Researcher: A tryptophan sits on a strand at the heart of this site, flanked by phenylalanine and isoleucine. The target is a Nudix hydrolase domain-containing protein: MKAHKDKALVYCVEAGRLLVFRHVDYSFEEVGIQVPGGSVRSGETPEAAALRELCEETGHDTFVIERELGSDTYDITPYRAEIQNRHFYLARPTAPLPARWFAEEAHDGTAPPTRLEFFWIPLTQGHVLQSGQGALLGAID

The starting binder is a nanobody, numbered sequentially along its chain: QVQLVESGGGLVQAGGSLRLSCAASGSDDGFVWMGWYRQAPGKQRELVAAIIIDVITFYADSVKGRFTLSRDNAKNTVYLQMNSLKPEDTAVYYCNVADLNDYWGQGTQVTVSS

This is the structural model for those sequences.
Amino acid sequence: MKAHKDKALVYCVEAGRLLVFRHVDYSFEEVGIQVPGGSVRSGETPEAAALRELCEETGHDTFVIERELGSDTYDITPYRAEIQNRHFYLARPTAPLPARWFAEEAHDGTAPPTRLEFFWIPLTQGHVLQSGQGALLGAID
Amino acid sequence: QVQLVESGGGLVQAGGSLRLSCAASGSDDGFVWMGWYRQAPGKQRELVAAIIIDVITFYADSVKGRFTLSRDNAKNTVYLQMNSLKPEDTAVYYCNVADLNDYWGQGTQVTVSS
Repeated sequence: MKAHKDKALVYCVEAGRLLVFRHVDYSFEEVGIQVPGGSVRSGETPEAAALRELCEETGHDTFVIERELGSDTYDITPYRAEIQNRHFYLARPTAPLPARWFAEEAHDGTAPPTRLEFFWIPLTQGHVLQSGQGALLGAID
Repeated sequence: QVQLVESGGGLVQAGGSLRLSCAASGSDDGFVWMGWYRQAPGKQRELVAAIIIDVITFYADSVKGRFTLSRDNAKNTVYLQMNSLKPEDTAVYYCNVADLNDYWGQGTQVTVSS
């Protein structure tokens, strides 16, 4: 019944702050605050997916992946009937980024783009992240 | 340099109310995080309530329905209205605001007697 998918998730960190986003058109209770990430494509490594998703979602290409932090299995029900094998990566910006900015996540169909707002939270506040996305924050040195 | 001035703490009987305020000075930037933490003796500092990017308000489960966080952007001031106070709300309350940098107040004592 439940699908199994590989996901890459990114902790982009600078000066003790974690890069996160919200969906502009949805409430905190509906979708919460998230870190960049997405599905690992066929023929793609999780690390390549992490960098690709980070760049695509933020609209910036000024990042490096520093290392893999680990993985975690997560049942994202009820949002979808899906079990995620999550691969977590530490990243940092290679150029200054704004304190907050808007971006759009394009879709491959006729649906309108998803509107995102990126911002920074204290790294120690991972408990506000949606769906257990803060699970590997403790692995950051 | 950002300075935070906290006020409104004190001693109150259980069931009473207090209003904390925190005024930020020394910056004209918009803060993406404004809120309150508390620390009871022998416990870790915990997030009580925060306004995040001026659109998301978070409350710890222990204070939902009793505490209300609000912001006056013109004064760069955040307020925590604390109603129906309980002895377990006794703690030092710290104002916390952030842009790309993280700023903390000195703390204000709240004591709720039974």

Modeller: All structures and binding outcomes here are computed, with no measurement behind them. Initially, binder Trp33 rests on target Ile121, Pro122 and Gln125, and framework Tyr37 hydrogen-bonds to Gln125. CDR2 covers target Phe119 and its surroundings, while CDR3 reaches target Trp120 and Arg17. Each variant is compared with the template, the best design so far.

Researcher: Does Val32Thr/Ile52Met/Ala98Val disrupt association?

Modeller: No, predicted association is promoted, making this the template. In CDR1, Val32 only grazed the target. Thr32 packs against target Arg100 and Phe119 and hydrogen-bonds to the Trp120 backbone, plausibly through its hydroxyl. In CDR2, Met52 keeps target Phe119 but loses Ile33. In CDR3, the larger Val98 reaches target Arg17 and Pro122. Their contributions cannot be separated.

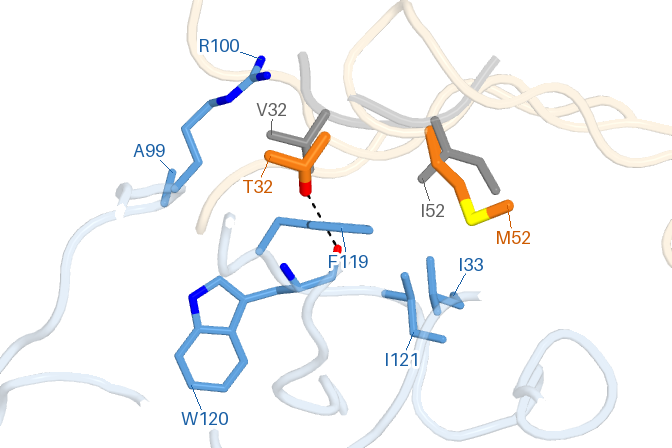
Val32Thr/Ile52Met near target Phe119 and Trp120, with old side chains gray, new ones orange and target residues blue. In every panel, a dashed line is a polar contact in that particular model; the description keeps to bonds found in a majority of the models.

Researcher: Is the binder improved by Gly30Ala/Asp54Ser/Leu100Trp?

Modeller: It appears not; predicted binding worsens sharply, and no reliable pose emerges. Gly30 had no stable contact, Asp54 brushed target Arg100, and Leu100 lay against target Ala99, its backbone bonded to Arg17. Tryptophan may be too bulky there, but any of the three could be responsible.

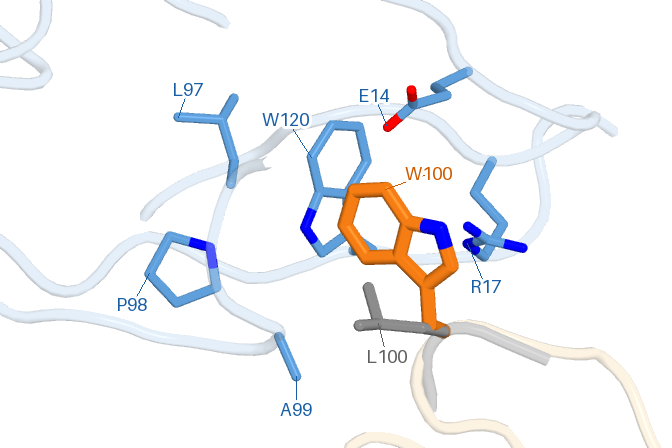
Leu100Trp overlaid on the template's pose, near target Arg17 and Ala99.

Researcher: Rate Asp54Tyr/Val55Ile/Asn96Tyr as positive, negative or null for affinity.

Modeller: Strongly negative, most likely, as the model finds no convincing placement. Asp54 and Asn96 only skimmed target Arg100 and Pro122, respectively, while Val55 leaned on target Arg22. All three replacements add bulk, so crowding is conceivable.

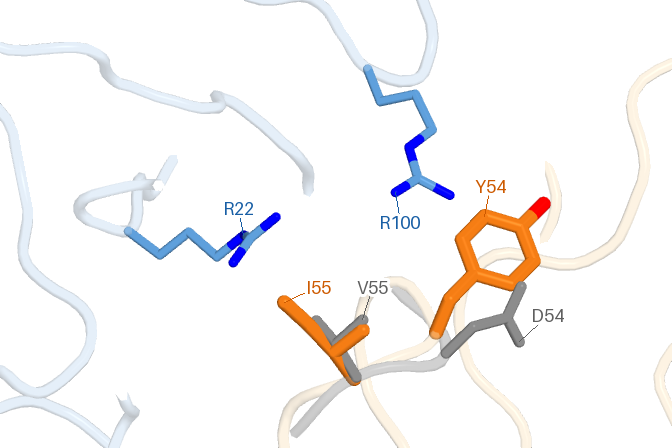
Val55Ile/Asp54Tyr overlaid on the template's pose, beside target Arg22 and Arg100.

Researcher: Does Trp33Tyr leave affinity intact?

Modeller: No, predicted affinity drops steeply, and the pose becomes uncertain. Tryptophan's fused rings spanned target Ile121, Pro122 and Gln125. Tyrosine is also aromatic, but its smaller ring probably cannot cover that patch.

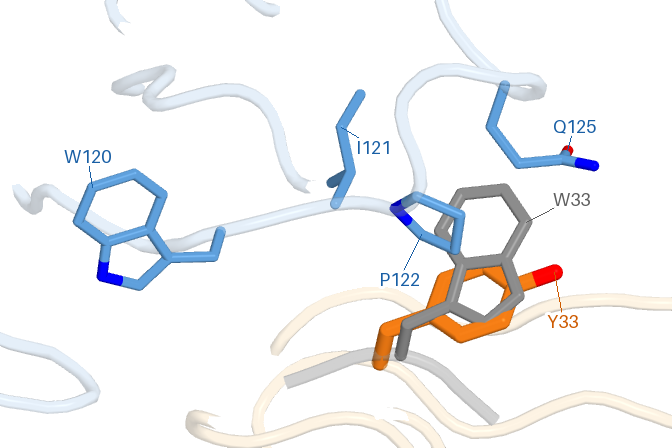
Trp33Tyr beside target Ile121, Pro122 and Gln125.

Researcher: Does Phe58Ile disrupt association?

Modeller: No, computed association is essentially unaffected, and the template stays. In CDR2, Phe58 met the helical target residues His127 and Val128. Isoleucine retains only Val128, and binder Ile56 loses target Arg22. A smaller hydrophobic side chain apparently suffices here.

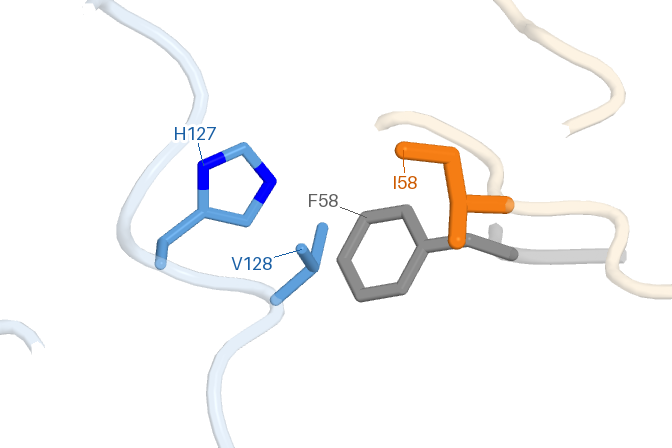
Phe58Ile next to target His127 and Val128.

Researcher: Is the binder improved by Leu100Arg/Asp102Leu?

Modeller: It appears so in the predictions, and both CDR3 replacements enter the template. Binder Arg100 preserves the backbone hydrogen bond to target Arg17 but gives up Ala99. Asp102 had no lasting contact by this stage, whereas Leu102 settles on target Pro122, whose nonpolar ring should suit it. Binder Asp29 and Val98 gain target Ala99 and Trp120, respectively, though CDR2 loses a hydrogen bond and some packing.

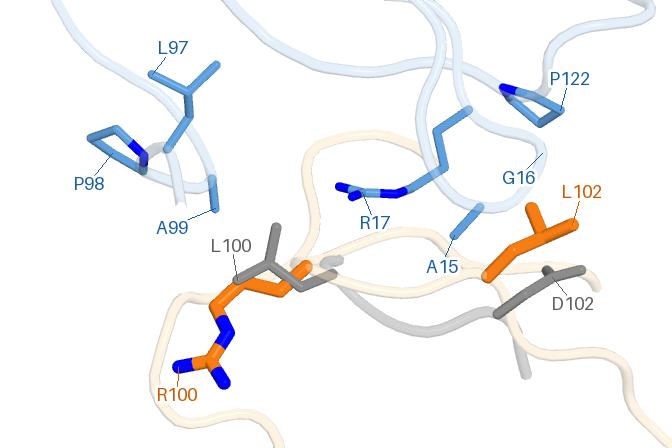
Leu100Arg/Asp102Leu near target Arg17, Ala99 and Pro122.

Researcher: How does Asp99Pro/Leu102Thr rate for affinity?

Modeller: Very negative, most likely, with no dependable pose. Binder Asp99 made a backbone hydrogen bond to target Arg17, which proline could disturb by constraining the loop. Threonine also offers less nonpolar surface than Leu102 did to target Pro122. Either might matter.

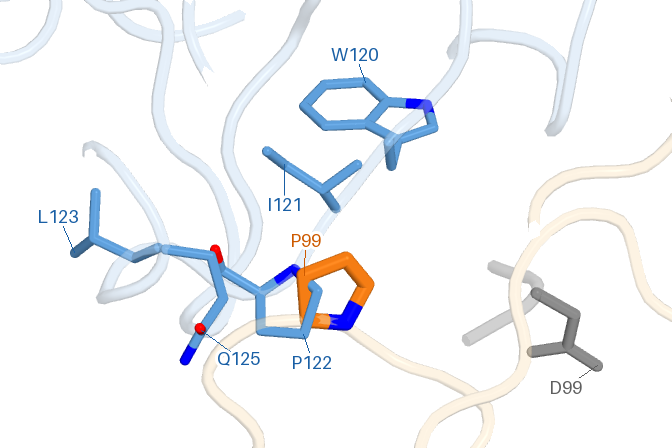
Asp99Pro overlaid on the template's pose, near target Trp120 and Pro122.

Researcher: Does affinity survive Met52Trp/Val98Phe?

Modeller: No, modelled affinity falls a long way. Met52 touched target Ile121 in this template; Trp52 adds Ile33, Phe119 and Val128, and other CDR2 contacts grow. However, Phe98 loses target Trp120, and binder Thr32 and Asp29 lose their packing. The large rings may push CDR1 away, so extra contacts need not mean a better fit.

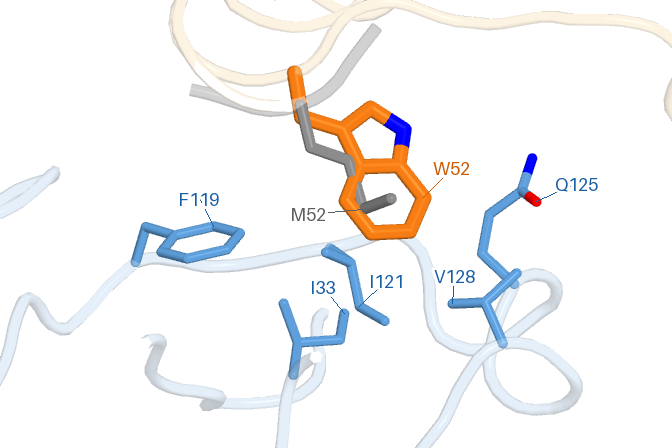
Met52Trp among target Ile33, Phe119, Ile121 and Val128.

Researcher: Does Val55Thr disrupt association?

Modeller: No, association is predicted to strengthen, and Thr55 joins the template. Val55 was only glancing off target Arg22, threonine makes no persistent contact, and binder Ile56 loses target Ile33. The contacts don't explain the gain, though a polar group may suit a position facing water.

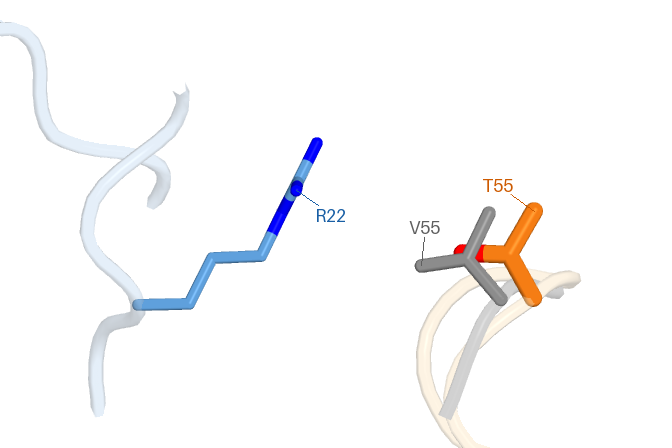
Val55Thr near target Arg22.

Researcher: Is Trp33Tyr/Asn101Gln an improvement?

Modeller: It appears not; computed binding is much worse, without a trustworthy pose. Asn101 scarcely met target Arg17. Removing Trp33 from target Ile121, Pro122 and Gln125 is the likelier cause, since that replacement alone had the same effect.

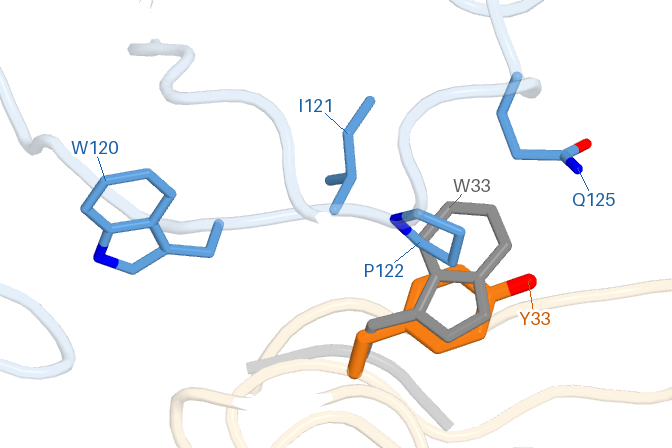
Trp33Tyr overlaid on the template's pose, by target Ile121, Pro122 and Gln125.

Researcher: Rate Thr57Ile/Arg100Leu/Leu102Asp for affinity.

Modeller: Heavily negative, the model suggests. Position 57 goes from grazing target Phe28 to no stable contact. Leu100 regains target Ala99 but lacks arginine's hydrogen bond to the target Leu97 backbone. Asp102 abandons target Arg17 and Pro122, and binder Val98 and Asp99 lose contacts too. Undoing the earlier CDR3 pair seems to loosen the whole loop.

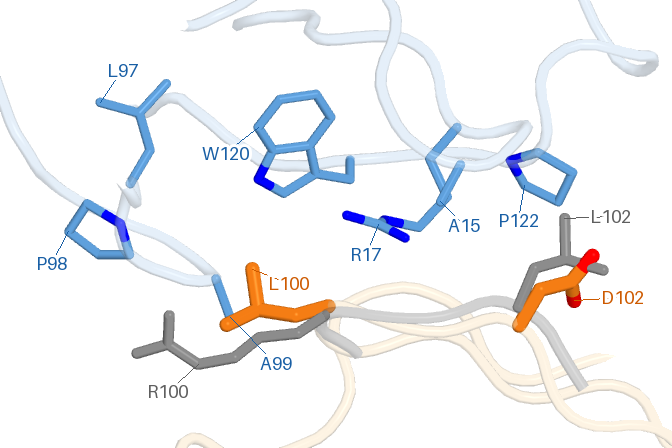
Arg100Leu/Leu102Asp near target Arg17, Leu97 and Pro122.

Researcher: Does Ile53Phe/Asn101Thr leave affinity intact?

Modeller: No, expected affinity plunges, and the binder has no clear placement. Ile53 nestled among target Arg22, Arg100 and Phe119, where a rigid ring may not fit. Asn101 hardly reached target Arg17, but its replacement cannot be excluded as a cause.

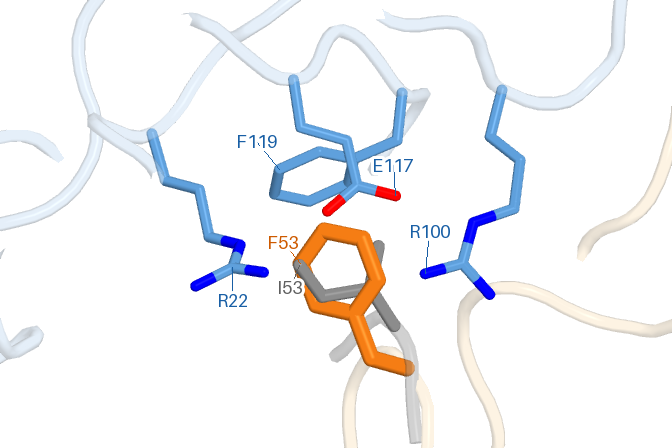
Ile53Phe among target Arg22, Arg100, Glu117 and Phe119.

Researcher: Does Ile53Leu/Thr57Ile disrupt association?

Modeller: No, modelled association is promoted, and this becomes the template. Leu53 keeps target Arg22, Arg100 and Phe119 and adds Glu117. Branching farther from the backbone may help it meet the nonpolar stems of those charged residues. Ile57 again makes no steady contact, while binder Phe58 gains target Phe28.

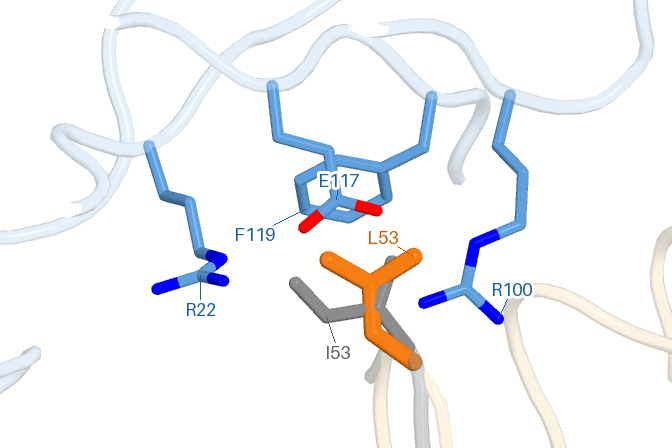
Ile53Leu among target Arg22, Arg100, Glu117 and Phe119.

Researcher: Is the binder improved by Thr32Val/Leu53Ile/Ile56Val?

Modeller: It appears not; predicted binding deteriorates greatly. Val32 still packs but has no hydroxyl to bond with the target Trp120 backbone. Ile53 retains only target Arg22, and the shorter Val56 leaves target Phe28. Binder Asp54 loses its salt bridge to target Arg100, and Phe58 also loses packing. New contacts from binder Met52, Thr55 and Arg100 apparently cannot compensate.

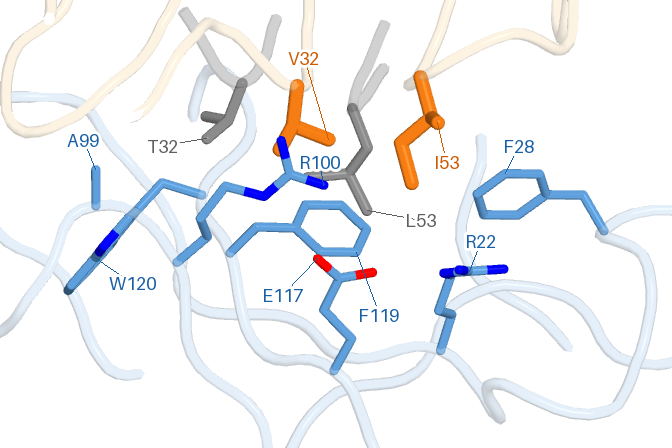
Leu53Ile/Thr32Val near target Arg22, Phe119 and Trp120.

Researcher: Rate Leu53Ile alone.

Modeller: Negative for predicted affinity, most likely. Isoleucine holds target Arg22, Arg100 and Phe119 but misses Glu117. This isolates a preference for leucine, presumably through shape, since the two are isomers.

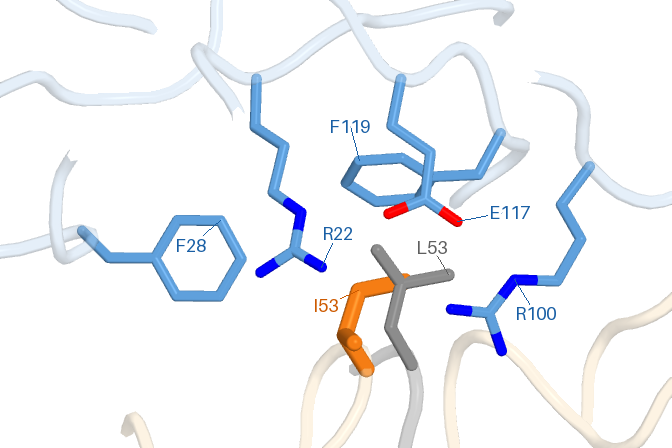
Leu53Ile beside target Arg22, Glu117 and Phe119.

Researcher: Does Met52Ile/Ile56Lys/Arg100Trp preserve affinity?

Modeller: No, computed affinity drops drastically, leaving no credible pose. Met52 covered target Ile33 and Phe119, Ile56 met target Phe28, and binder Arg100 bonded to target Arg17 and Leu97. Lysine brings charge to a hydrophobic contact, and tryptophan cannot mimic arginine's flexible polar side chain, but the blame remains unassigned.

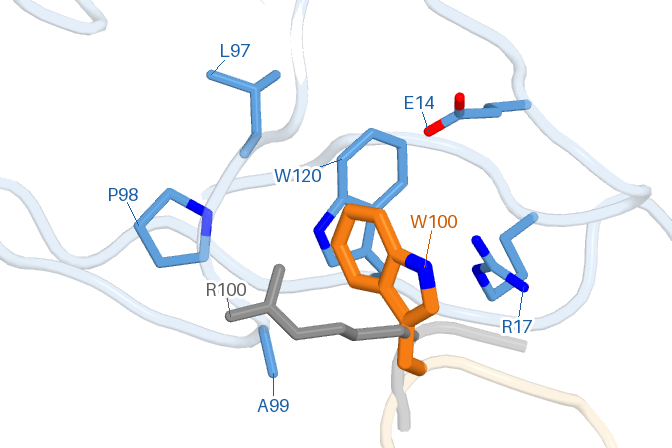
Arg100Trp near target Arg17, Leu97 and Ala99.

Researcher: Does Asp29Gly/Phe58Tyr/Asn101Ile disrupt association?

Modeller: Yes, severely, according to the prediction. Gly29 loses target Ala99, and Tyr58 lets go of target Phe28, His127 and Val128. Ile101, like asparagine, only brushes target Arg17. Binder Met52 gains target Ile121, but the lost packing probably outweighs that.

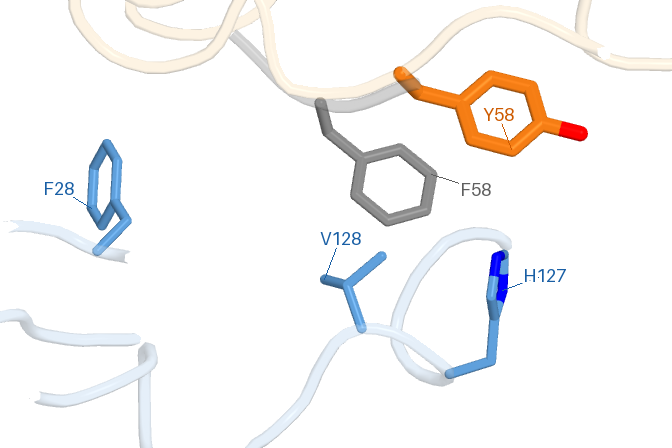
Phe58Tyr near target Phe28, His127 and Val128.

Researcher: Is the binder improved by Ile56Leu/Phe58Tyr/Asp99Ile?

Modeller: It appears not; modelled binding is far weaker. Leu56 keeps target Phe28 and adds Arg22. Tyr58 now holds target His127 and Val128, so it can fit, though it again misses Phe28. Ile99 loses the backbone hydrogen bond to target Arg17, perhaps because the loop shifts.

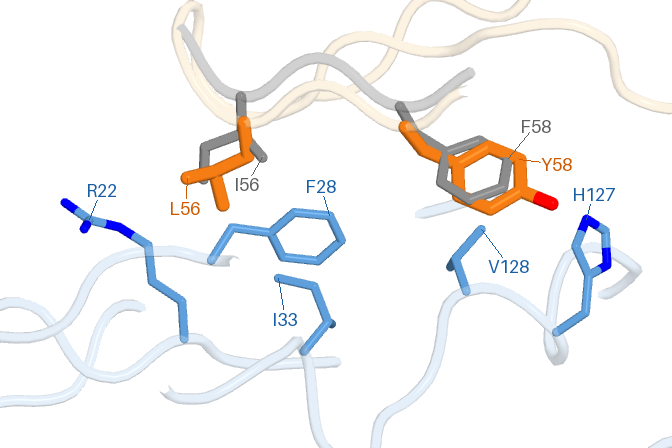
Phe58Tyr/Ile56Leu near target Arg22, Phe28, His127 and Val128.

Researcher: Which design is best overall?

Modeller: The one carrying Val32Thr/Ile52Met/Ile53Leu/Val55Thr/Thr57Ile/Ala98Val/Leu100Arg/Asp102Leu. It has a confidently modelled interface and is predicted to bind far better than the start: QVQLVESGGGLVQAGGSLRLSCAASGSDDGFTWMGWYRQAPGKQRELVAAIMLDTIIFYADSVKGRFTLSRDNAKNTVYLQMNSLKPEDTAVYYCNVVDRNLYWGQGTQVTVSS

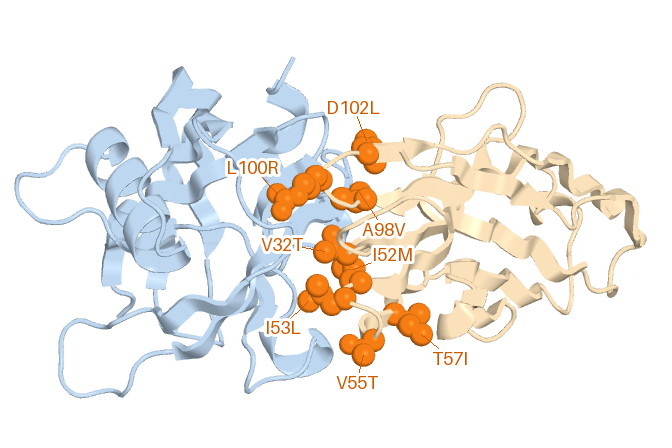
The final complex, with the target pale blue, the binder pale orange and side chains that differ from the start as orange spheres.

Researcher: What does this target want from a binder?

Modeller: The predictions favor close hydrophobic cover of its Phe119 to Pro122 stretch, edged with hydrogen bonds. Single replacements support binder Trp33 over tyrosine, Leu53 over isoleucine and polar Thr55 over valine, while position 58 accepts phenylalanine or isoleucine.

With less certainty, because they changed only in groups, the predictions favor Thr32 for its bond to the target Trp120 backbone, medium-sized hydrophobic residues at binder positions 52, 56, 98 and 102, and binder Asp99 and Arg100 bonded to target Arg17. Asp54 supplies a salt bridge to target Arg100, and the untested framework residues Tyr37 and Leu47 hold target Gln125.

They argue against shrinking Trp33. They also caution against large aromatics at binder positions 52, 53, 54, 96, 98 and 100, proline at 99 and polar residues at 102, although each of those appeared only alongside other replacements.